# Binder variants against subtilisin inhibitor 1

The target is subtilisin inhibitor 1 from the grass family, Poaceae.

Target sequence: MVMIDDDLKTSWPEVVGMDLFWAAAKIHSDRPDVLVEVHKVGDNSDPGYDPKRVRMFVDKDGIVAQTPVIG

Starting binder: SIRKAVAAAVEALRKAADSDAKVESAAEQHIELYSQIGSVEEAREVIEEMREKALREGIPRDKVERFYQLLKEAFQ

Here is the predicted structure of the unmutated complex.
Amino acid sequence: MVMIDDDLKTSWPEVVGMDLFWAAAKIHSDRPDVLVEVHKVGDNSDPGYDPKRVRMFVDKDGIVAQTPVIG
Amino acid sequence: SIRKAVAAAVEALRKAADSDAKVESAAEQHIELYSQIGSVEEAREVIEEMREKALREGIPRDKVERFYQLLKEAFQ
Repeated sequence: MVMIDDDLKTSWPEVVGMDLFWAAAKIHSDRPDVLVEVHKVGDNSDPGYDPKRVRMFVDKDGIVAQTPVIG
Repeated sequence: SIRKAVAAAVEALRKAADSDAKVESAAEQHIELYSQIGSVEEAREVIEEMREKALREGIPRDKVERFYQLLKEAFQ
């Protein structure tokens, strides 16, 4: 069998401005295999790269403030 | 907002409602999300309202109850 789908989604610019719950639902719908990590804008993040992690930065109102990406 | 969280949970459940494995995966993702934001009282409220809304919208009862039970156990 040929693995023909290596275009896994790695970036969610379309969720910027969405509520964190709605954004997480979209990310999980596109990539059921990832873990969404929620961070407040400005918080320190652990260094490193994880291909199964999406860091989501939200403002004080729980609105996604920057494009969530794999890493 | 509680209303947006309820809507997102119902939509995740609707998309997952065709198999028990998908329902369980959707529940685990919601549990993890609420654990990160740390509001047990909000989670309990969302769980009750989500159950009511999902049943009203015709999502199969067995799938709604499985999702609800998993979330309830996590935030009891």

Structures and binding changes alike are computed predictions, not bench measurements.

## 1. Lys4 to Ser

Lys4, in the binder's first helix, rests against target Asp19. With Ser here, binding would probably be greatly improved. Ser4 only grazes target Asp19, Phe21 and Trp22, while binder Ser25 gains a hydrogen bond to the target's Pro32 backbone and binder Gln29 reaches target Leu35. Removing the long side chain may let the binder settle better. This mutant becomes the baseline.

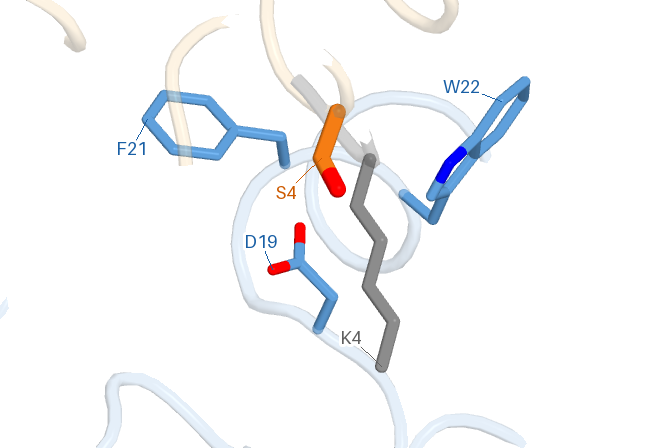
Lys4 to Ser beside target Asp19, Phe21 and Trp22, with the old side chain gray, the new one orange and target residues blue. Dashes in these pictures mark polar contacts in a single prediction; only those that persist from model to model count as bonds in the text.

## 2. Ala7 to Glu, Gln29 to Tyr, Leu33 to Val

Ala7 touches target Trp22. In the second helix, Gln29 contacts target His28 and Leu35 and hydrogen-bonds to the Pro32 and Val34 backbone, while Leu33 meets target Phe21 and Ala24. The mutant's predicted affinity trails far behind the baseline's. Glu7 still touches Trp22, Tyr29 trades those bonds for one to the target's Ala24 backbone, and Val33 loses Phe21. No single replacement can be blamed.

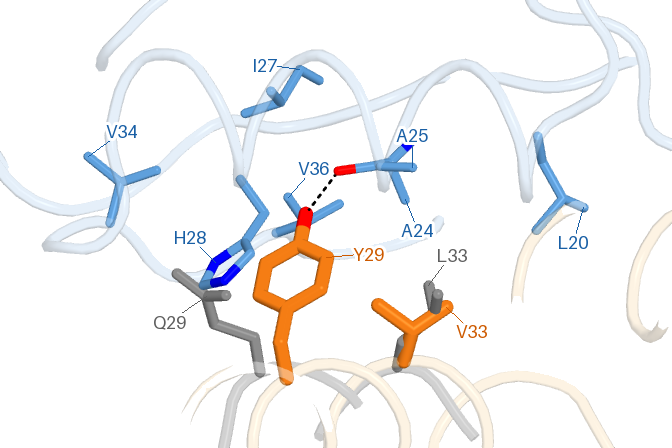
Gln29 to Tyr and Leu33 to Val near target Ala24, His28 and Val36.

## 3. Glu32 to Asn

Glu32, in the second helix, lies against Leu35 on a target strand. With this replacement, predicted binding improves. Asn32 keeps that contact and adds a hydrogen bond to the target's Val36 backbone, although binder Ser25 loses its bond to Pro32. An amide can donate as well as accept hydrogen bonds, which probably suits exposed strand backbone. Asn32 is carried forward.

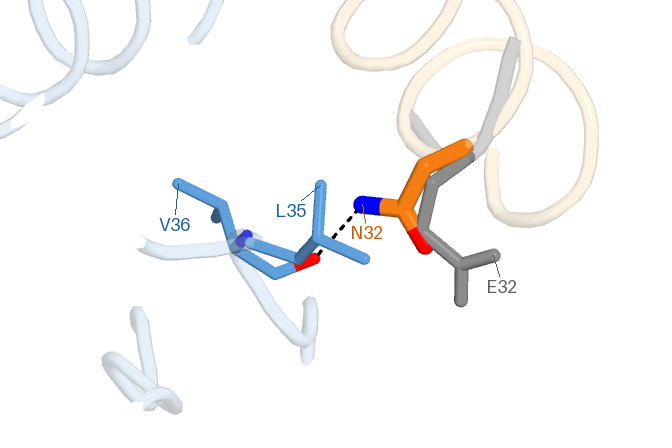
Glu32 to Asn beside target Leu35 and Val36.

## 4. Gln29 to His

Gln29 now touches target His28 and bonds to the target's Pro32 backbone. Incorporating His is expected to boost affinity. His29 keeps the His28 contact without the backbone bond. The two rings may fit well together, but the contacts alone do not explain the gain. His29 joins the baseline.

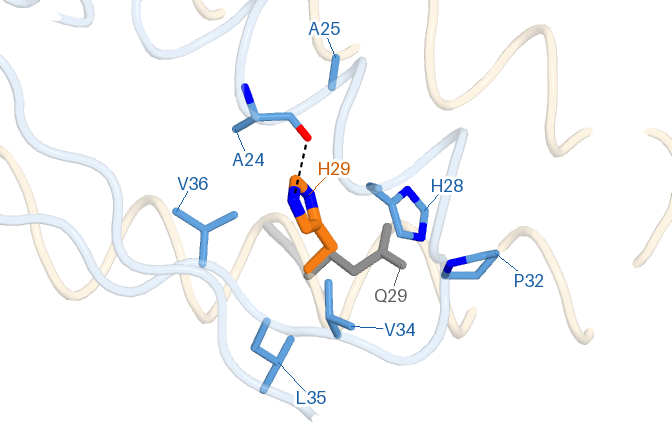
Gln29 to His among target His28, Pro32, Val34 and Leu35.

## 5. Ala8 to Lys

Ala8, in the first helix, sits against target Phe21 and Trp22. This mutant's affinity probably sinks far below the baseline. Lys8 touches both rings, but binder Ala7 loses target Trp22, and binder Ser25 loses the hydrogen bond it now makes to target His28. A long, charged side chain likely crowds this aromatic patch and shifts the binder.

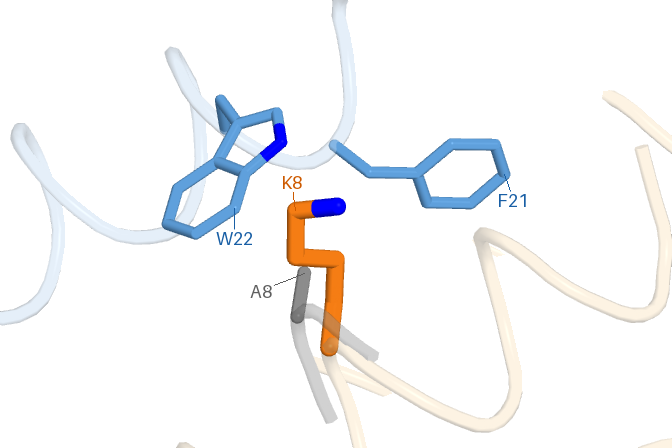
Ala8 to Lys beside target Phe21 and Trp22.

## 6. Ser25 to Trp, Gln36 to His, Ile37 to Leu

In the second helix, Ser25 bonds to target His28, and Gln36 bonds to the target backbone at Val36 and Val38 while touching Glu37. Ile37, in the following loop, contacts target Phe21 and Val38. With all three replacements, binding would probably be severely compromised. Trp25 spreads over target His28, Pro32 and Val34, His36 keeps only Val38, and Leu37 only Phe21. The hydrogen bonds from positions 25 and 36 vanish, a plausible cause, though the effects cannot be separated.

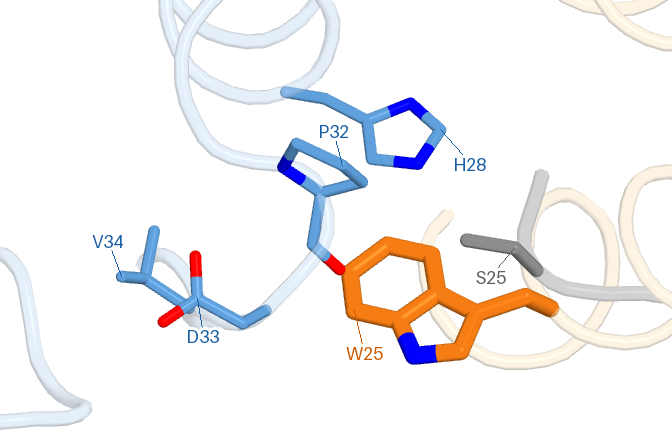
Ser25 to Trp near target His28, Pro32, Asp33 and Val34.

## 7. His29 to Tyr

His29 leans on target His28. The computed affinity with Tyr falls far short of the baseline's. Tyr29 bonds to the target's Ala24 backbone and touches Ala24, His28, Leu35 and Val36, yet binder Ser25 loses its bond to His28 and binder Leu33 loses target Leu20. The larger ring seems to gain contacts at its neighbors' expense.

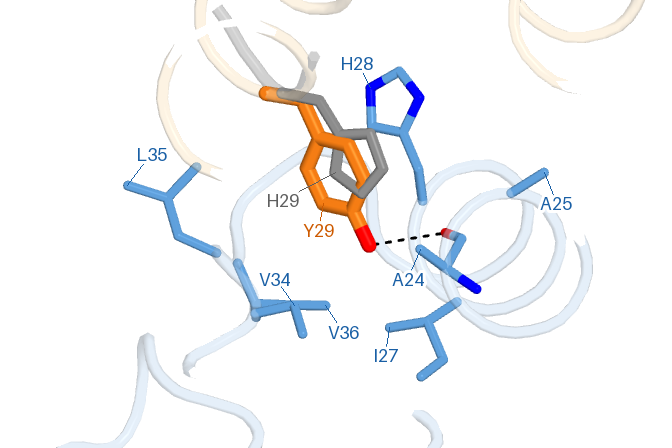
His29 to Tyr among target Ala24, His28, Leu35 and Val36.

## 8. Ala7 to Thr

Ala7 contacts target Trp22 from the first helix. With Thr, modelled binding is essentially unaffected. Thr7 only brushes the ring, suggesting that this contact contributes little. The baseline keeps Ala7.

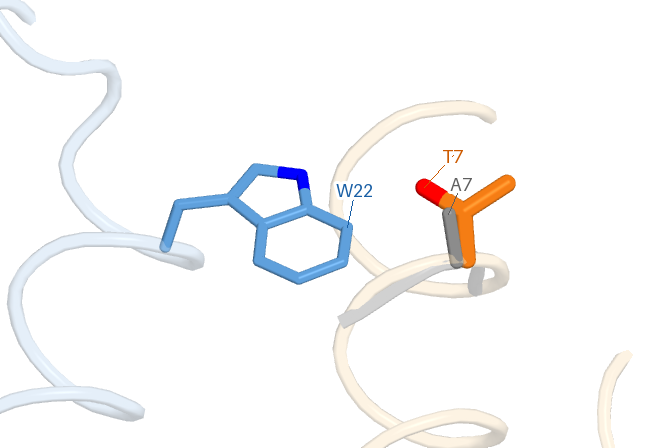
Ala7 to Thr beside target Trp22.

## 9. Asn32 to Ile

Asn32 touches target Leu35 and bonds to the target's Val36 backbone. Incorporating Ile is predicted to reduce affinity sharply. Ile32 still meets Leu35, but its side chain cannot hydrogen-bond, and binder Ser25 also loses its bond to target His28. Hydrophobic contact apparently cannot substitute for the polar link to the strand.

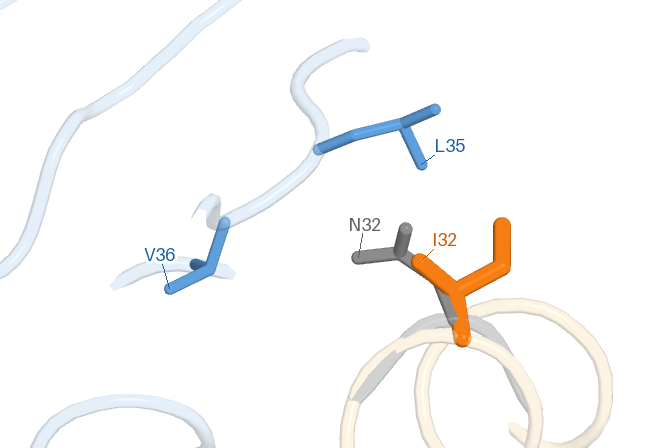
Asn32 to Ile beside target Leu35 and Val36.

## 10. Gln36 to Tyr

Gln36 bonds to the backbone of target Val36 and Val38 and lies against Glu37 and Val38. This mutant's affinity probably drops far below the baseline. Tyr36 keeps the packing but neither bond, and binder Ile37 loses target Val38. The amide's pairing with the strand is likely what the ring cannot reproduce.

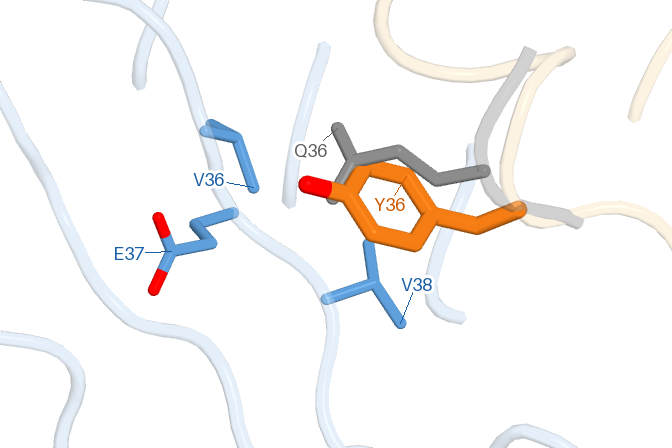
Gln36 to Tyr along target Val36, Glu37 and Val38.

## 11. His29 to Asn

His29 sits against target His28. If it were replaced by Asn, binding would probably be greatly weakened. Asn29 still touches His28, so the contacts leave the loss unexplained. The smaller amide may fill the site less well than the imidazole ring.

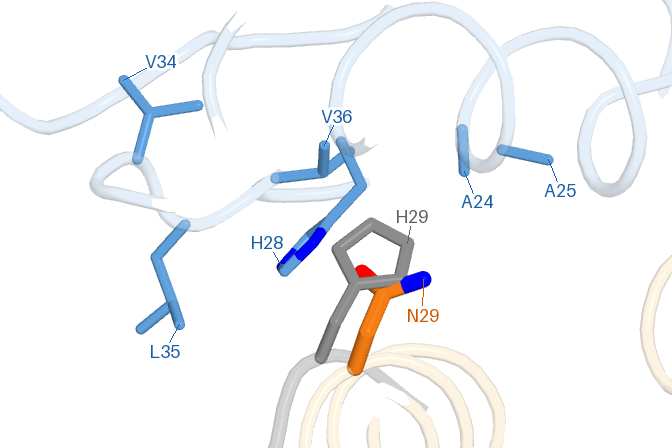
His29 to Asn near target Ala24, His28 and Leu35.

## 12. His29 to Ser

The replacement again falls on His29, the partner of target His28. The affinity predicted with Ser trails that of the baseline. Ser29 also keeps the contact, and perhaps lacks the ring's fit. Size alone is not the explanation, since Ser costs less than the larger Asn.

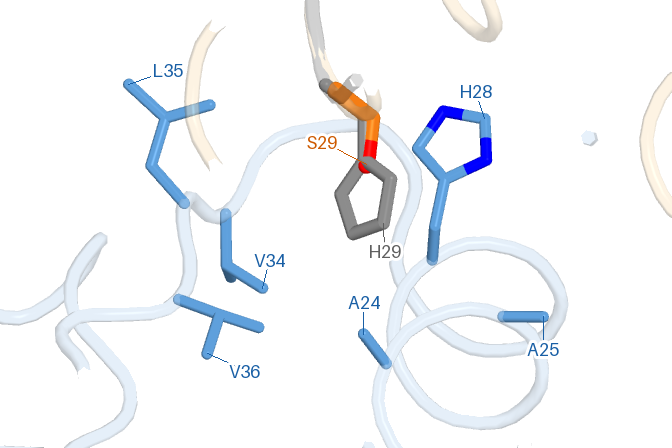
His29 to Ser near target Ala24, His28 and Val34.

## 13. Ile37 to Ala

Ile37 spans target Phe21 and Val38. With Ala in its place, predicted binding suffers. Ala37 touches target Leu20 and Phe21 but no longer reaches Val38. A methyl group is probably too small to cover this hydrophobic patch.

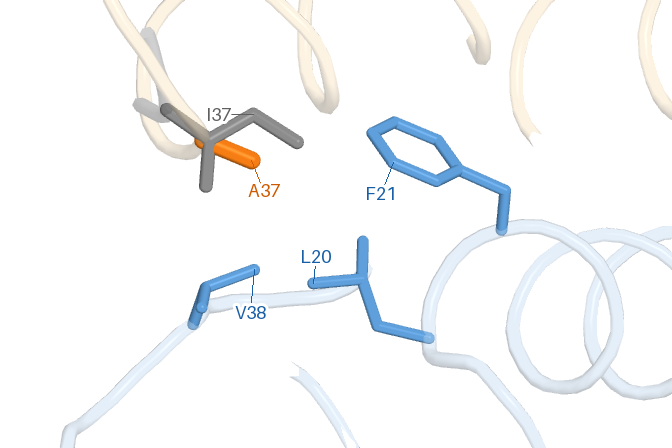
Ile37 to Ala beside target Leu20, Phe21 and Val38.

## 14. Lys15 to Arg

Lys15, in the first helix, makes only glancing contact with target Ser29. Incorporating Arg is not expected to alter affinity appreciably. Arg15 is just as peripheral and carries the same charge, which likely accounts for the result. Lys15 stays.

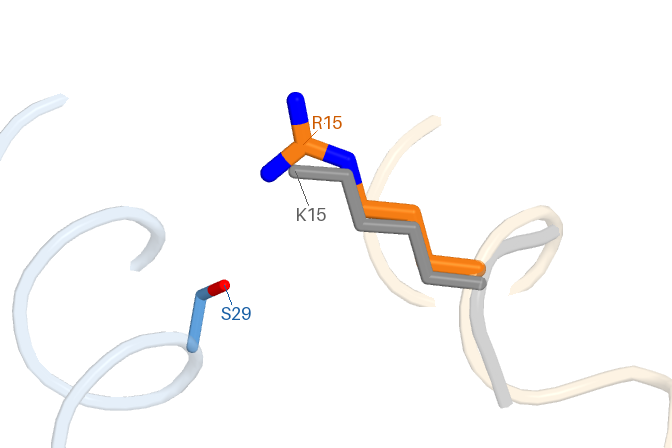
Lys15 to Arg near target Ser29.

## 15. Gln36 to Asp

Gln36 holds the target strand through backbone bonds at Val36 and Val38. The Asp mutant's affinity probably falls far below the baseline. The binder cannot be placed reliably on the target, so its new contacts are unknown. Asp is shorter, lacks the amide's donor and may be repelled by target Glu37, any of which could contribute.

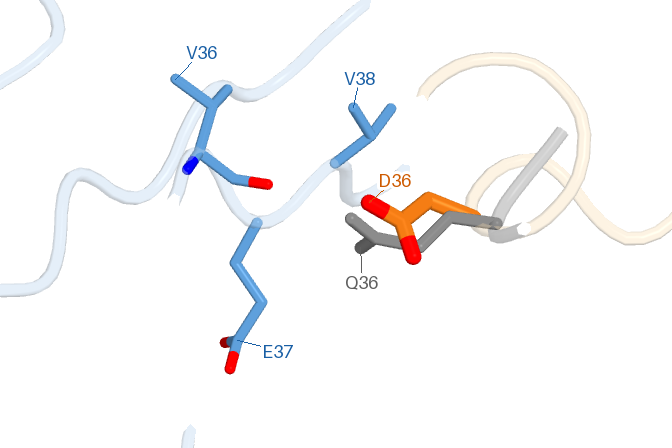
Gln36 to Asp with target Val36, Glu37 and Val38.

## 16. Ser1 to Val, Ser4 to Ile, Asn32 to Tyr

The binder's terminal Ser1 skims target Asp19 and Phe21, and Ser4 skims these and Trp22. Asn32 contacts target Leu35 and bonds to the Val36 backbone. With these replacements, binding would probably be badly compromised. Val1 grazes Phe21, Ile4 presses on Asp19 and Phe21, and Tyr32 covers Leu35 and Val36 without the bond. That loss echoes Asn32 to Ile, but the other replacements may share the blame.

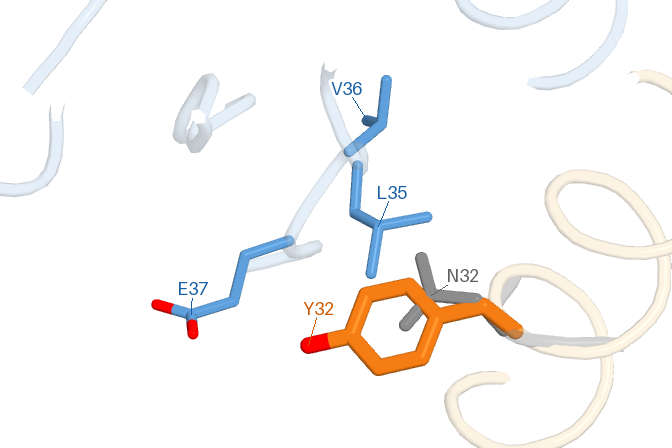
Asn32 to Tyr along target Leu35, Val36 and Glu37.

## 17. Ser4 to Thr, Ser25 to Asn, Ile37 to Val

Ser4 lightly contacts target Asp19, Phe21 and Trp22, Ser25 bonds to target His28, and Ile37 meets target Phe21 and Val38. The mutant's predicted affinity exceeds the baseline's. Thr4 rests on Asp19, Asn25 bonds to both His28 and the target's Pro32 backbone, and Val37 adds target Leu20 while keeping Phe21 and Val38. The added bond and broader packing may both help, though neither is isolated. All three replacements are kept.

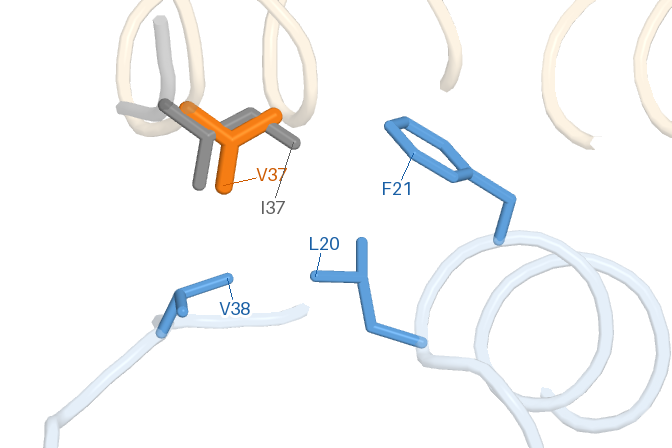
Ile37 to Val beside target Leu20, Phe21 and Val38.

## What the predictions favor

Mutant 17 is the best design, with predicted binding far above that of the start. It carries Lys4 to Thr, Ser25 to Asn, Gln29 to His, Glu32 to Asn and Ile37 to Val.

Final binder: SIRTAVAAAVEALRKAADSDAKVENAAEHHINLYSQVGSVEEAREVIEEMREKALREGIPRDKVERFYQLLKEAFQ

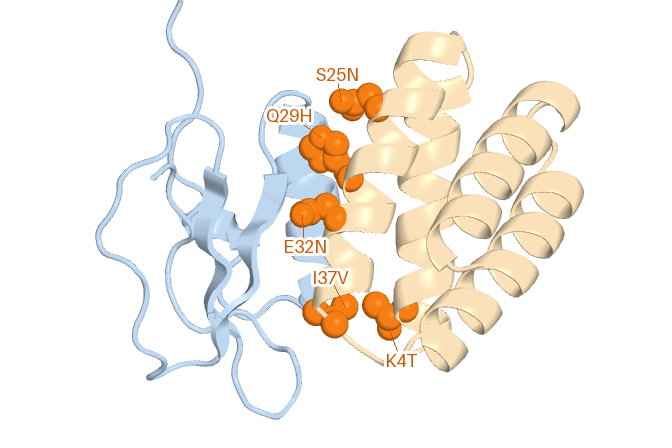
The final complex, with the target pale blue, the binder pale orange and side chains that differ from the start as orange spheres.

Along the target strand from Leu35 to Val38, the predictions favor neutral amides that hydrogen-bond to backbone: Asn at binder position 32 and Gln at 36. Beside target His28, they favor His at 29 over Gln, Asn, Ser or Tyr. In the final model, this His also bonds to the target's Pro32 and Val34 backbone. A small polar residue such as Asn or Ser appears to suit position 25.

Against target Phe21 and Trp22, the favored surface is compact and largely nonpolar, with Ala at binder position 8 and a short side chain at 4. Binder Ala5, Leu33 and Tyr34 also cover Phe21, though none is varied alone. Position 37 appears to need a branched hydrophobic residue, Val or Ile, that reaches target Val38. Positions 7 and 15 tolerate the modest replacements tried singly.

The predictions disfavor Lys at 4 or 8, Tyr at 29, and replacements at 32 or 36 that give up backbone hydrogen bonds, even when the new side chain still packs against the target.